Substitutions in a nanobody against a Streptacidiphilus STAS domain protein

The target was a STAS domain-containing protein from Streptacidiphilus.

Target sequence: MNHDQDRDRLSAPHSPGAGQPGTCTCETPPGGVLLYRLRGDHLGSIDFDKPLDGFRAVLVDFTDAGFFGSTALDALLGLRLDAQENGLPVHISAPPPLAARVLQLTGADTLFPRHASLDEALSALT

Starting nanobody, numbered sequentially along the chain: EVQLVESGGGLVQPGGSLRLSCAASGFTISTAVMAWFRQAPGKEREFVAESWDDGDTGYGASVVGRFTMSRDDSKNTVYLQMNSLRAEDTAVYYCAALVFLGRYRFRDYWGQGTLVTVSS

Predicted structure:
């Protein structure tokens, strides 16, 4: 049995946002959380451009993210450094398999408290 | 120096088939996540297929059932078999690699692309 038979079945991408345009939107749910929602394929950098004053925490949600490239990782790491200078933790929620693998293999996963879902992250932070 | 060189593009009639190749140098694909993207005129690059180092593959919704990605580690090459081609498959096809370089470091490398034209 070649392994291709187990994997030659045509399947959806590992990450649910793969094949969609990359976007980053910002929300301010109750409780002092600055929430960035990542959707789709992030082939370039991500603009984490909101001022951090007035917040208790930053949350980056990957629920609908797809491809997560090196300049996107650099942006996430930059956000963490900026938040650290302001005394804010940066949490991540629901990284799909590709983003999770990028974080794991680079060791960046140790820098961000991780939650299985956006709802769990918001509950933990509020 | 990392390089990805795509080949196999060309002109094909609807319903036809093509096989694209991407020869990698400067890294070993056996430990990389490899992918194909495409860019149609006036559009952004669109995910097509991925092949992970553990043998897992995944496909975009518009190509599932028609395209098959594979890799040959001995030739350091990935392939995209494209069947039942349609006019909307016309695009430049790019090979991409996620190559891990150490703690907090990875690079996504991209080839120059190969043009596929599907025209009646």
């Amino acid at each position: 049995m070649n392994h291709d038979q187990d994997r030659d079945r045509l399947s959806a991408p590992h990450s649910p946002g793969a094949g969609q345009p990359g976007t980053c939107t910002c929300e301010t749910p109750p409780g002092g959380v600055l929430l960035y929602r990542l959707r789709g394929d992030h082939l370039g950098s991500i603009d984490f451009d909101k001022p951090l004053d007035g917040f208790r925490a930053v949350l980056v949600d990957f629920t609908d993210a797809g491809f997560f490239g090196s300049t996107a990782l650099d942006a996430l790491l930059g956000l963490r450094l900026d938040a650290q200078e302001n005394g804010l933790p940066v949490h991540i929620s629901a990284p799909p398999p590709l983003a999770a693998r990028v974080l794991q293999l680079t060791g960046a996963d140790t820098l961000f408290p991780r939650h299985a879902s956006l709802d769990e992250a918001l509950s933990a932070l509020t | 120096e990392v390089q990805l060189v795509e080949s196999g593009g060309g002109l094909v009639q609807p319903g036809g088939s093509l096989r694209l190749s991407c020869a990698a140098s400067g890294f070993t694909i056996s430990t990389a996540v490899m992918a194909w993207f495409r860019q149609a005129p006036g559009k952004e690059r669109e995910f097509v297929a991925e092949s992970w180092d553990d043998g897992d593959t995944g496909y975009g919704a518009s190509v599932v059932g028609r395209f098959t990605m594979s890799r040959d580690d001995s030739k350091n090459t990935v392939y995209l078999q494209m069947n039942s081609l349609r006019a909307e498959d016309t695009a430049v096809y790019y090979c991409a690699a996620l190559v891990f370089l150490g703690r907090y470091r990875f690079r996504d490398y991209w080839g120059q692309g190969t043009l596929v034209t599907v025209s009646s």

All structures and binding effects described here were computed, not measured.

The first mutant changed the binder's aspartate 56 to glycine in CDR2 and aspartate 108 to asparagine in CDR3. It came out behind the starting design in the prediction. Asp56 had rested against target His14, which glycine hardly reached. Asn108 kept the hydrogen bonds to target Ser70 and added contact with Gly69, while binder Trp110 lost target Phe67. The lost packing or the removal of negative charge may have been responsible, and the starting design remained the current lead.

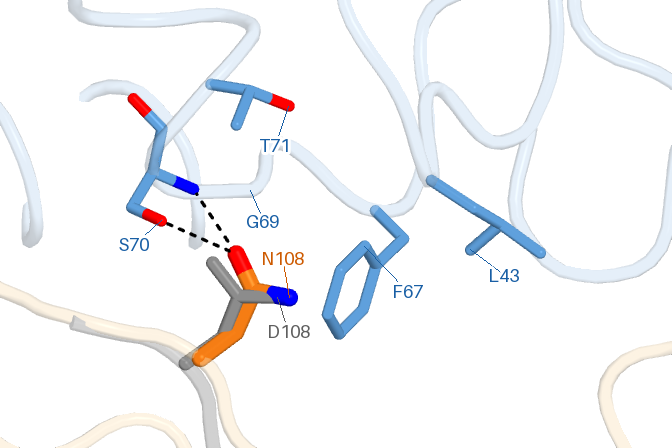
Aspartate 108 to asparagine, with the old side chain in gray, the new one in orange and target residues, including Gly69 and Ser70, in blue. The close-ups each come from a single predicted structure, whose polar contacts are dashed; the text follows the consensus of the predictions, so the two can differ.

Glycine 58 to serine in CDR2 was paired with phenylalanine 106 to asparagine in CDR3, and computed binding went down sharply. Phe106 had spread across target Gly69, Ser70, Leu73, Val102 and Thr106. The small, polar asparagine reached only Ser70 and Thr106, probably leaving a hydrophobic patch poorly covered. Ser58 found no lasting partner, and binder Glu50 lost its hydrogen bonds to target His14, so either substitution could have contributed.

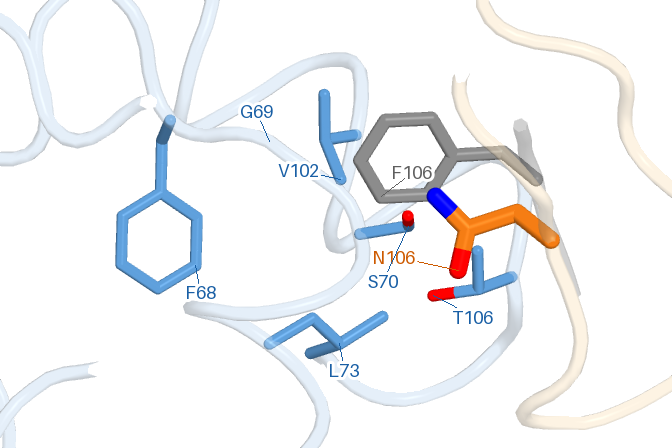
Phenylalanine 106 to asparagine, beside target Ser70, Leu73, Val102 and Thr106.

Within CDR3, leucine 98 to asparagine and phenylalanine 106 to arginine were together predicted to destabilize the complex greatly. In the current lead, binder Leu98 lay against target Phe67 and the target's own Leu98. The mutant could not be placed reliably on the target, so its contacts were unknown. Burying polar or charged groups where hydrocarbon had been is a plausible cause, since they must shed water to fit.

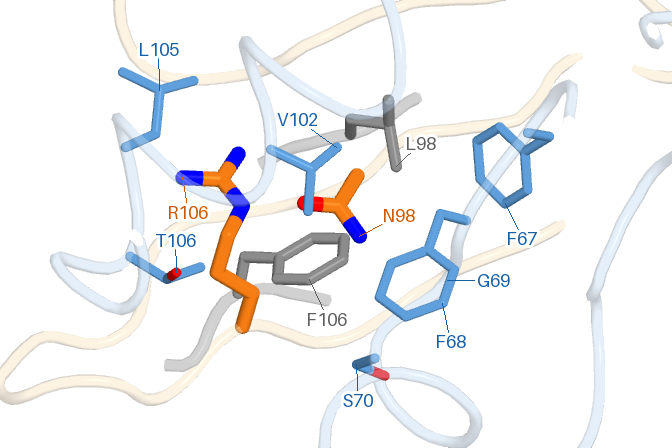
Leucine 98 to asparagine and phenylalanine 106 to arginine, with target Phe67, Ser70 and Val102.

With aspartate 53 to threonine in CDR2 and tyrosine 104 to phenylalanine in CDR3, computed binding went down. Asp53 had formed a salt bridge with target Arg101, which neutral threonine could not replace, and the binder's hold on target His14 also loosened. Phe104 preserved the tyrosine's backbone hydrogen bond to target Thr106 and its packing against Gly107, Ala108 and Leu111. The contacts therefore pointed more toward position 53, without isolating it.

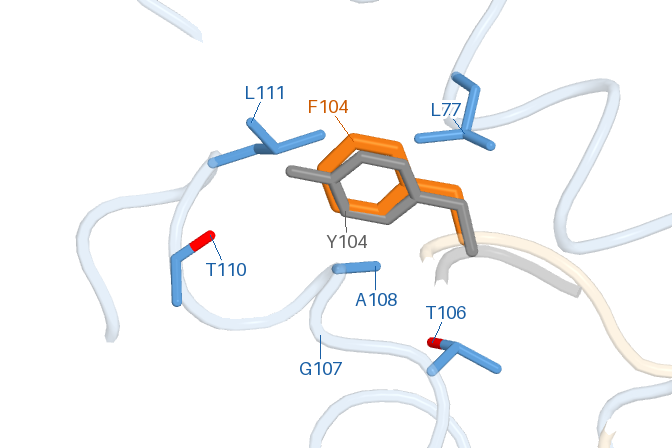
Tyrosine 104 to phenylalanine, near target Thr106, Gly107, Ala108 and Leu111.

Aspartate 53 to threonine appeared again, now with arginine 105 to lysine in CDR3. This mutant came out behind the current lead in the prediction. The salt bridge to target Arg101 vanished and the binder shifted, while Lys105, much like the arginine, only grazed the target. Two setbacks sharing Thr53 suggested that an acid facing Arg101 was useful.

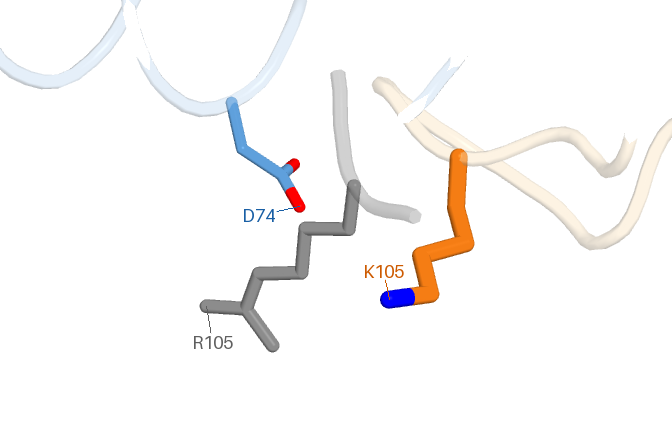
Arginine 105 to lysine, shown with target Asp74.

The next mutant combined valine 33 to isoleucine in CDR1 with arginine 103 to leucine in CDR3. It was predicted to stabilize the complex and became the current lead. The contacts did not explain the gain. Val33 had packed against target Arg101, whereas Ile33 only brushed that residue and target Leu98. Position 103 stayed at the fringe near target Thr106, and binder Phe100 lost its contact with that threonine.

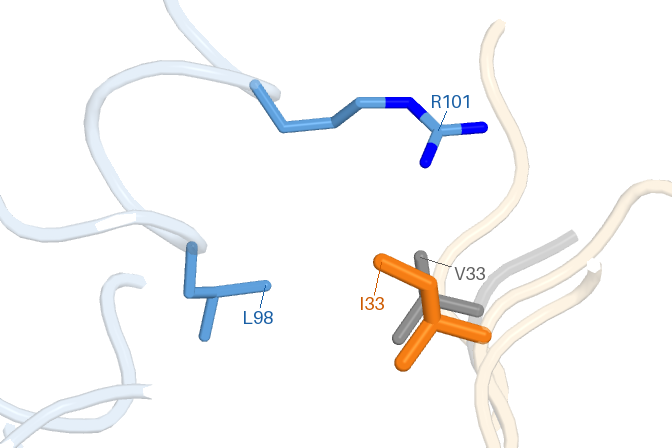
Valine 33 to isoleucine, next to target Leu98 and Arg101.

Four substitutions came together: aspartate 56 to leucine and tyrosine 59 to isoleucine in CDR2, and leucine 98 to valine and phenylalanine 106 to histidine in CDR3. Computed binding fell far below that of the current lead, and no dependable arrangement of the complex emerged. Binder Tyr59 had shared a backbone hydrogen bond with target Ser11, and binder Leu98 had leaned on target Phe67. Shortening that leucine while making position 106 more polar may have weakened the hydrophobic packing, though the CDR2 substitutions could also have mattered.

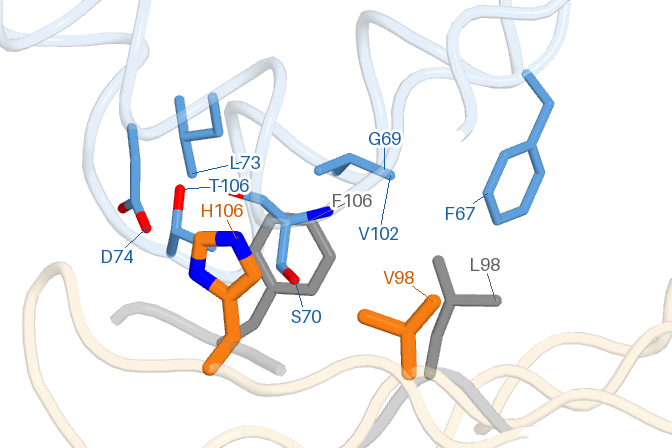
Leucine 98 to valine and phenylalanine 106 to histidine, with target Phe67, Leu73 and Val102.

Changing glutamate 50 to leucine in CDR2 and arginine 105 to leucine in CDR3 left computed binding essentially level, and neither was kept. Leu50 traded the glutamate's hydrogen bonds to target His14 for packing against target Leu98, while Leu105 remained peripheral. Binder Trp52 left His14 for target Arg9, which also gained a salt bridge from binder Asp54. The gains and losses may simply have cancelled.

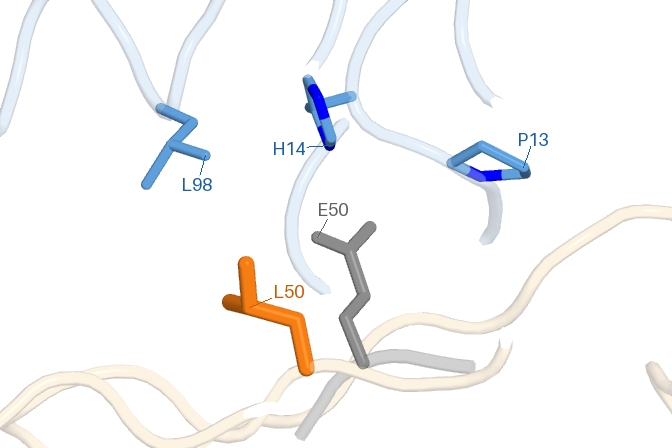
Glutamate 50 to leucine, among target Pro13, His14 and Leu98.

Another mutant carried tryptophan 52 to phenylalanine and aspartate 53 to glutamate in CDR2, plus arginine 105 to threonine and phenylalanine 106 to valine in CDR3. It came out ahead in the prediction, and all four substitutions passed into the current lead. Phe52 gave up the tryptophan's hydrogen bond to target His14, but kept Pro97 and Leu98 and added Arg101. The longer Glu53 lay along that arginine while retaining the salt bridge, and binder Asp54 and Ile33 engaged it too.

Thr105 stayed marginal, and Val106 touched only target Ser70 and Thr106. Closer enclosure of Arg101 may have outweighed the lost contacts, although no single substitution could be credited. Valine reached the same residues that asparagine had at position 106, hinting that nonpolar character mattered more there than reach.

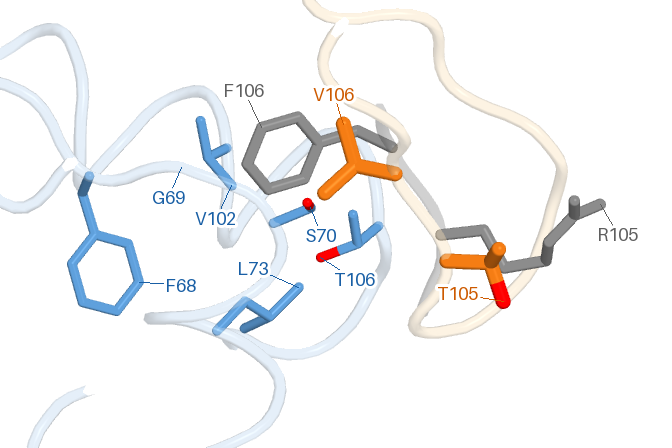
Arginine 105 to threonine and phenylalanine 106 to valine, with target Ser70, Leu73 and Thr106.

Phenylalanine 52 to asparagine in CDR2 was then combined with leucine 98 to tyrosine, phenylalanine 100 to glutamine and leucine 103 to phenylalanine in CDR3. The set was predicted to destabilize the complex severely, and the modelled placement was too uncertain to interpret. In the current lead, Phe100 covered target Val102, Leu105 and Thr106, and Phe52 covered target Pro97, Leu98 and Arg101. Replacing both rings with amides probably deprived this largely hydrophobic helical surface of suitable partners.

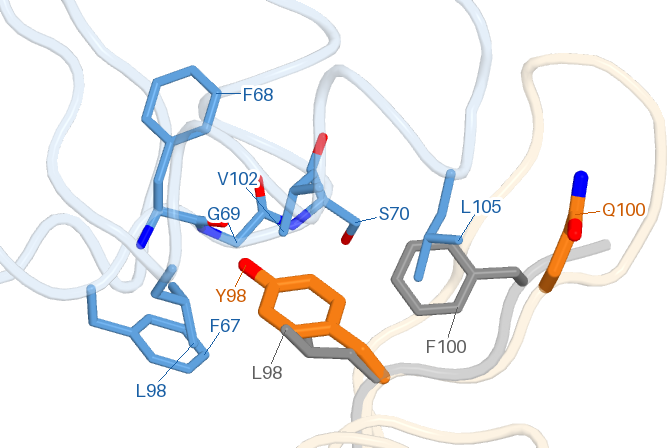
Leucine 98 to tyrosine and phenylalanine 100 to glutamine, overlaid on the earlier design's position near target Phe67, Val102 and Leu105.

After aspartate 56 to asparagine in CDR2 and tyrosine 104 to arginine in CDR3, computed binding went down. Neither residue at position 56 made a persistent contact. Arg104 kept the backbone hydrogen bond to target Thr106 and the contact with Leu111, but lost Gly107 and Ala108 and brought its positive charge close to target Arg80. Repulsion and poorer packing were the likely costs.

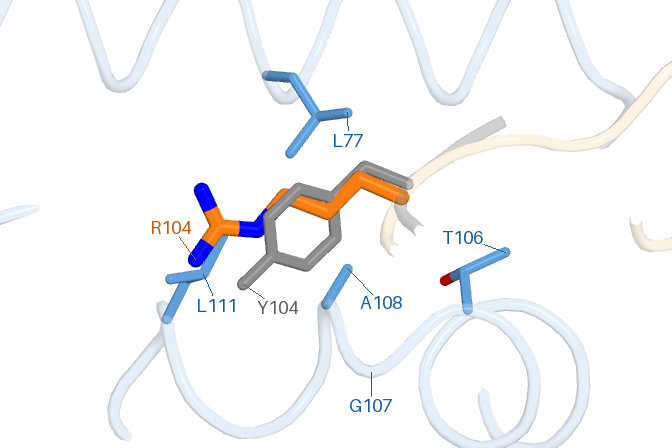
Tyrosine 104 to arginine, beside target Thr106, Ala108 and Leu111.

A mutant with aspartate 56 to tyrosine and leucine 98 to proline came out far behind in the prediction. Tyr56 made new contacts with target Leu10 and Pro97, but Pro98 lost the leucine's hold on target Phe67. Proline also restricts the backbone and removes an amide hydrogen, so it may have disturbed the base of CDR3 by more than the added packing could repay.

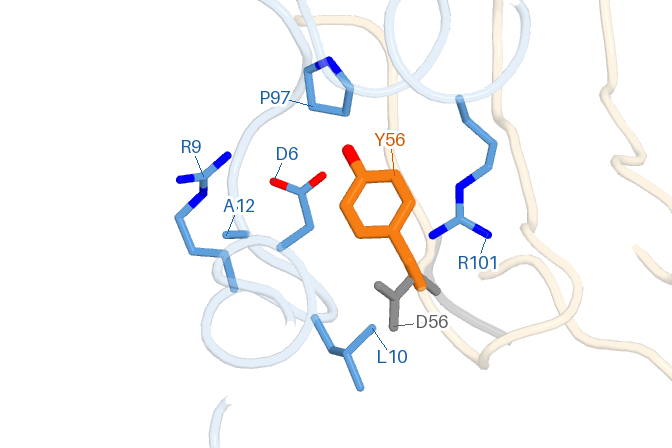
Aspartate 56 to tyrosine, with target Arg9, Leu10, Pro97 and Arg101.

Isoleucine 33 to valine, tyrosine 59 to leucine, phenylalanine 100 to tryptophan and aspartate 108 to glutamate altered all three CDRs at once. Computed binding went down steeply. Trp100 formed a hydrogen bond to the backbone of target Leu105 but no longer reached Val102, perhaps because the larger ring fitted poorly. Of the aspartate's contacts with target Gly69 and Ser70, Glu108 kept only the bond to the serine's backbone. Val33 touched target Leu98 instead of Arg101, and Leu59 made little contact. The blame could not be assigned to one substitution.

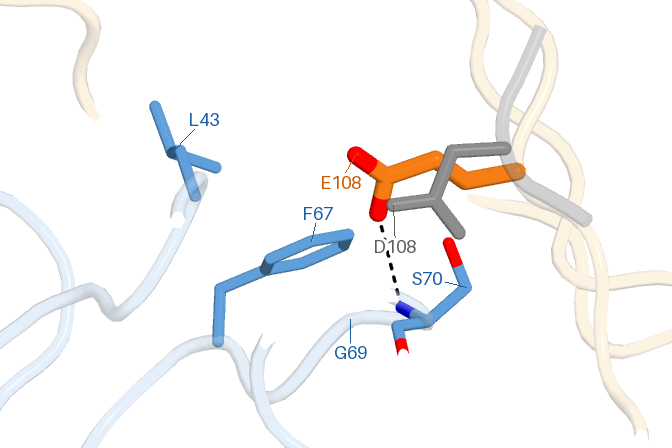
Aspartate 108 to glutamate, near target Phe67, Gly69 and Ser70.

Glutamate 50 to asparagine with tyrosine 104 to isoleucine was predicted to destabilize the complex. Asn50 settled against target Leu98, and the binder's framework residue Phe47 gained contacts. Ile104 retained the backbone bond to target Thr106 but exchanged Gly107, Ala108 and Leu111 for Leu77. A branched side chain seemed a poor substitute for a flat ring on that surface.

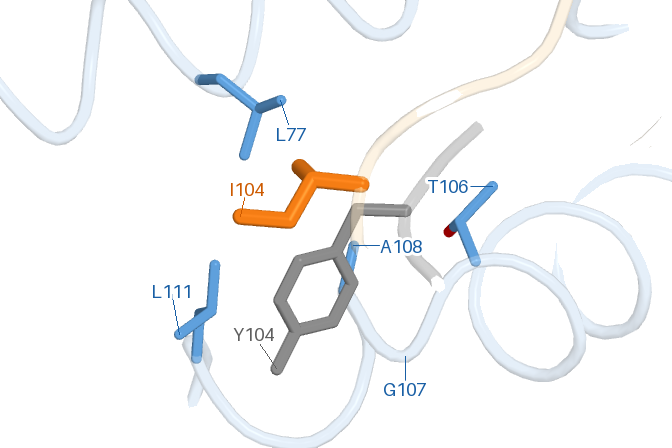
Tyrosine 104 to isoleucine, with target Leu77, Thr106, Ala108 and Leu111.

In CDR3, leucine 101 to proline was paired with aspartate 108 to glutamate. Computed binding went up, and this mutant became the current lead. Glu108 here bonded to both the backbone and the side chain of target Ser70. Binder Asp56 gained a hydrogen bond to target His14, and binder Val106 swapped target Thr106 for Leu73. Neither leucine nor proline at 101 held onto the target, so any benefit from proline was presumably indirect, perhaps through a stiffer loop. The result also suggested that Glu108 alone had not caused the earlier steep drop.

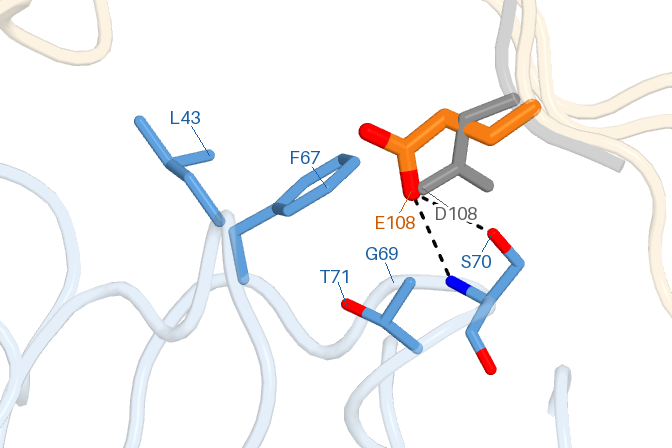
Aspartate 108 to glutamate, beside target Gly69, Ser70 and Thr71.

Phenylalanine 100 to tyrosine and tyrosine 104 to phenylalanine added a hydroxyl to one CDR3 ring and removed it from another. The mutant came out far behind the current lead in the prediction. Phe104 again kept the tyrosine's contacts, whereas Tyr100 lost target Val102, as tryptophan had. Binder Asp56 also lost its bond to target His14. The site around Val102 may leave little room for extra bulk or polarity, though a cost from Phe104 could not be excluded.

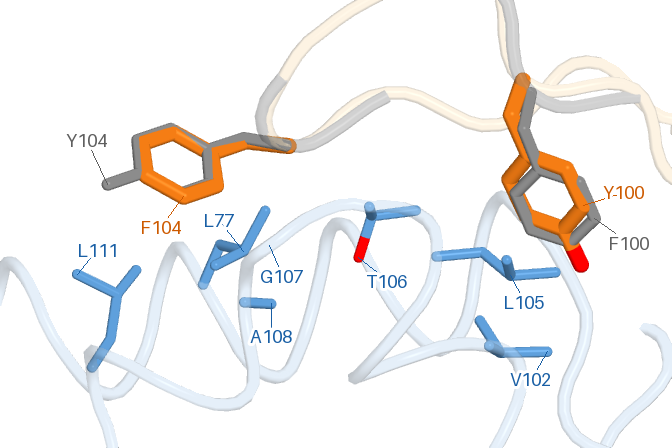
Phenylalanine 100 to tyrosine and tyrosine 104 to phenylalanine, with target Val102, Leu105, Thr106 and Leu111.

Glycine 58 to serine together with glutamate 108 to proline was predicted to destabilize the complex strongly. Lacking a carboxylate, Pro108 lost the hydrogen bonds to target Ser70, and binder framework residues Phe37 and Arg45 came away from target Leu43. Ser58 only skimmed target His14. Losing the Ser70 anchor was a plausible cause, although both mutants containing Ser58 had fared very poorly.

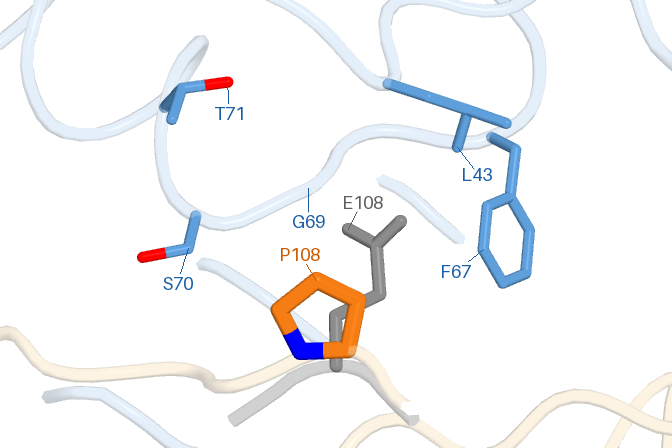
Glutamate 108 to proline, near target Leu43, Phe67 and Ser70.

The best design overall came out far ahead of the start in the prediction, with a confidently modelled interface. It carried Ile33, Phe52, Glu53, Pro101, Leu103, Thr105, Val106 and Glu108.

Final sequence: EVQLVESGGGLVQPGGSLRLSCAASGFTISTAIMAWFRQAPGKEREFVAESFEDGDTGYGASVVGRFTMSRDDSKNTVYLQMNSLRAEDTAVYYCAALVFPGLYTVREYWGQGTLVTVSS

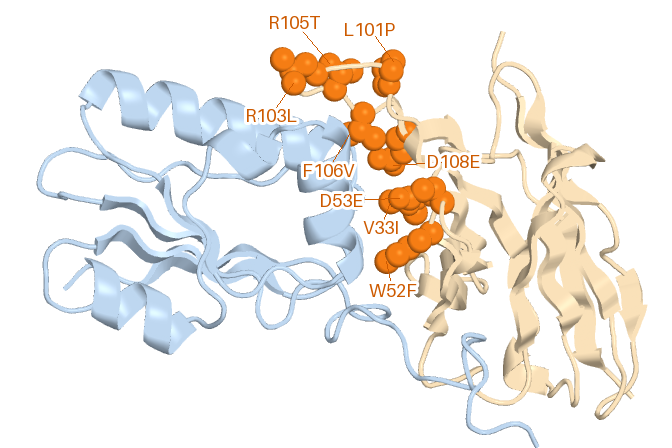
The whole final complex, with the target in pale blue, the binder in pale orange and the side chains that differ from the start as orange spheres.

Taken together, the predictions favored a binder that covered the target's hydrophobic helical surface with nonpolar side chains and placed acids at nearby polar sites. In CDR3, that meant leucine at 98 against target Phe67, phenylalanine at 100 against target Val102, Leu105 and Thr106, and valine or phenylalanine at 106 near target Leu73. They also favored tyrosine at 104, with its backbone bonded to target Thr106, and aspartate or glutamate at 108 for target Ser70.

In CDR2, the preferred arrangement was an aromatic ring at 52 with acids at 53 and 54, surrounding target Arg101 alongside CDR1's Ile33. Binder Glu50, Asp56 and Thr57 bonded to target His14 in the final model, though bonds to that histidine came and went and seemed less essential. The binder's framework residues Phe37, Arg45 and Trp110 covered target Leu43.

The predictions argued against polar residues at binder positions 98, 100 and 106, larger rings at 100, arginine or isoleucine at 104, serine at 58, loss of the acid at 53, and proline at 98 or 108. Every mutant carried several substitutions, so each of these preferences remained an inference from combinations.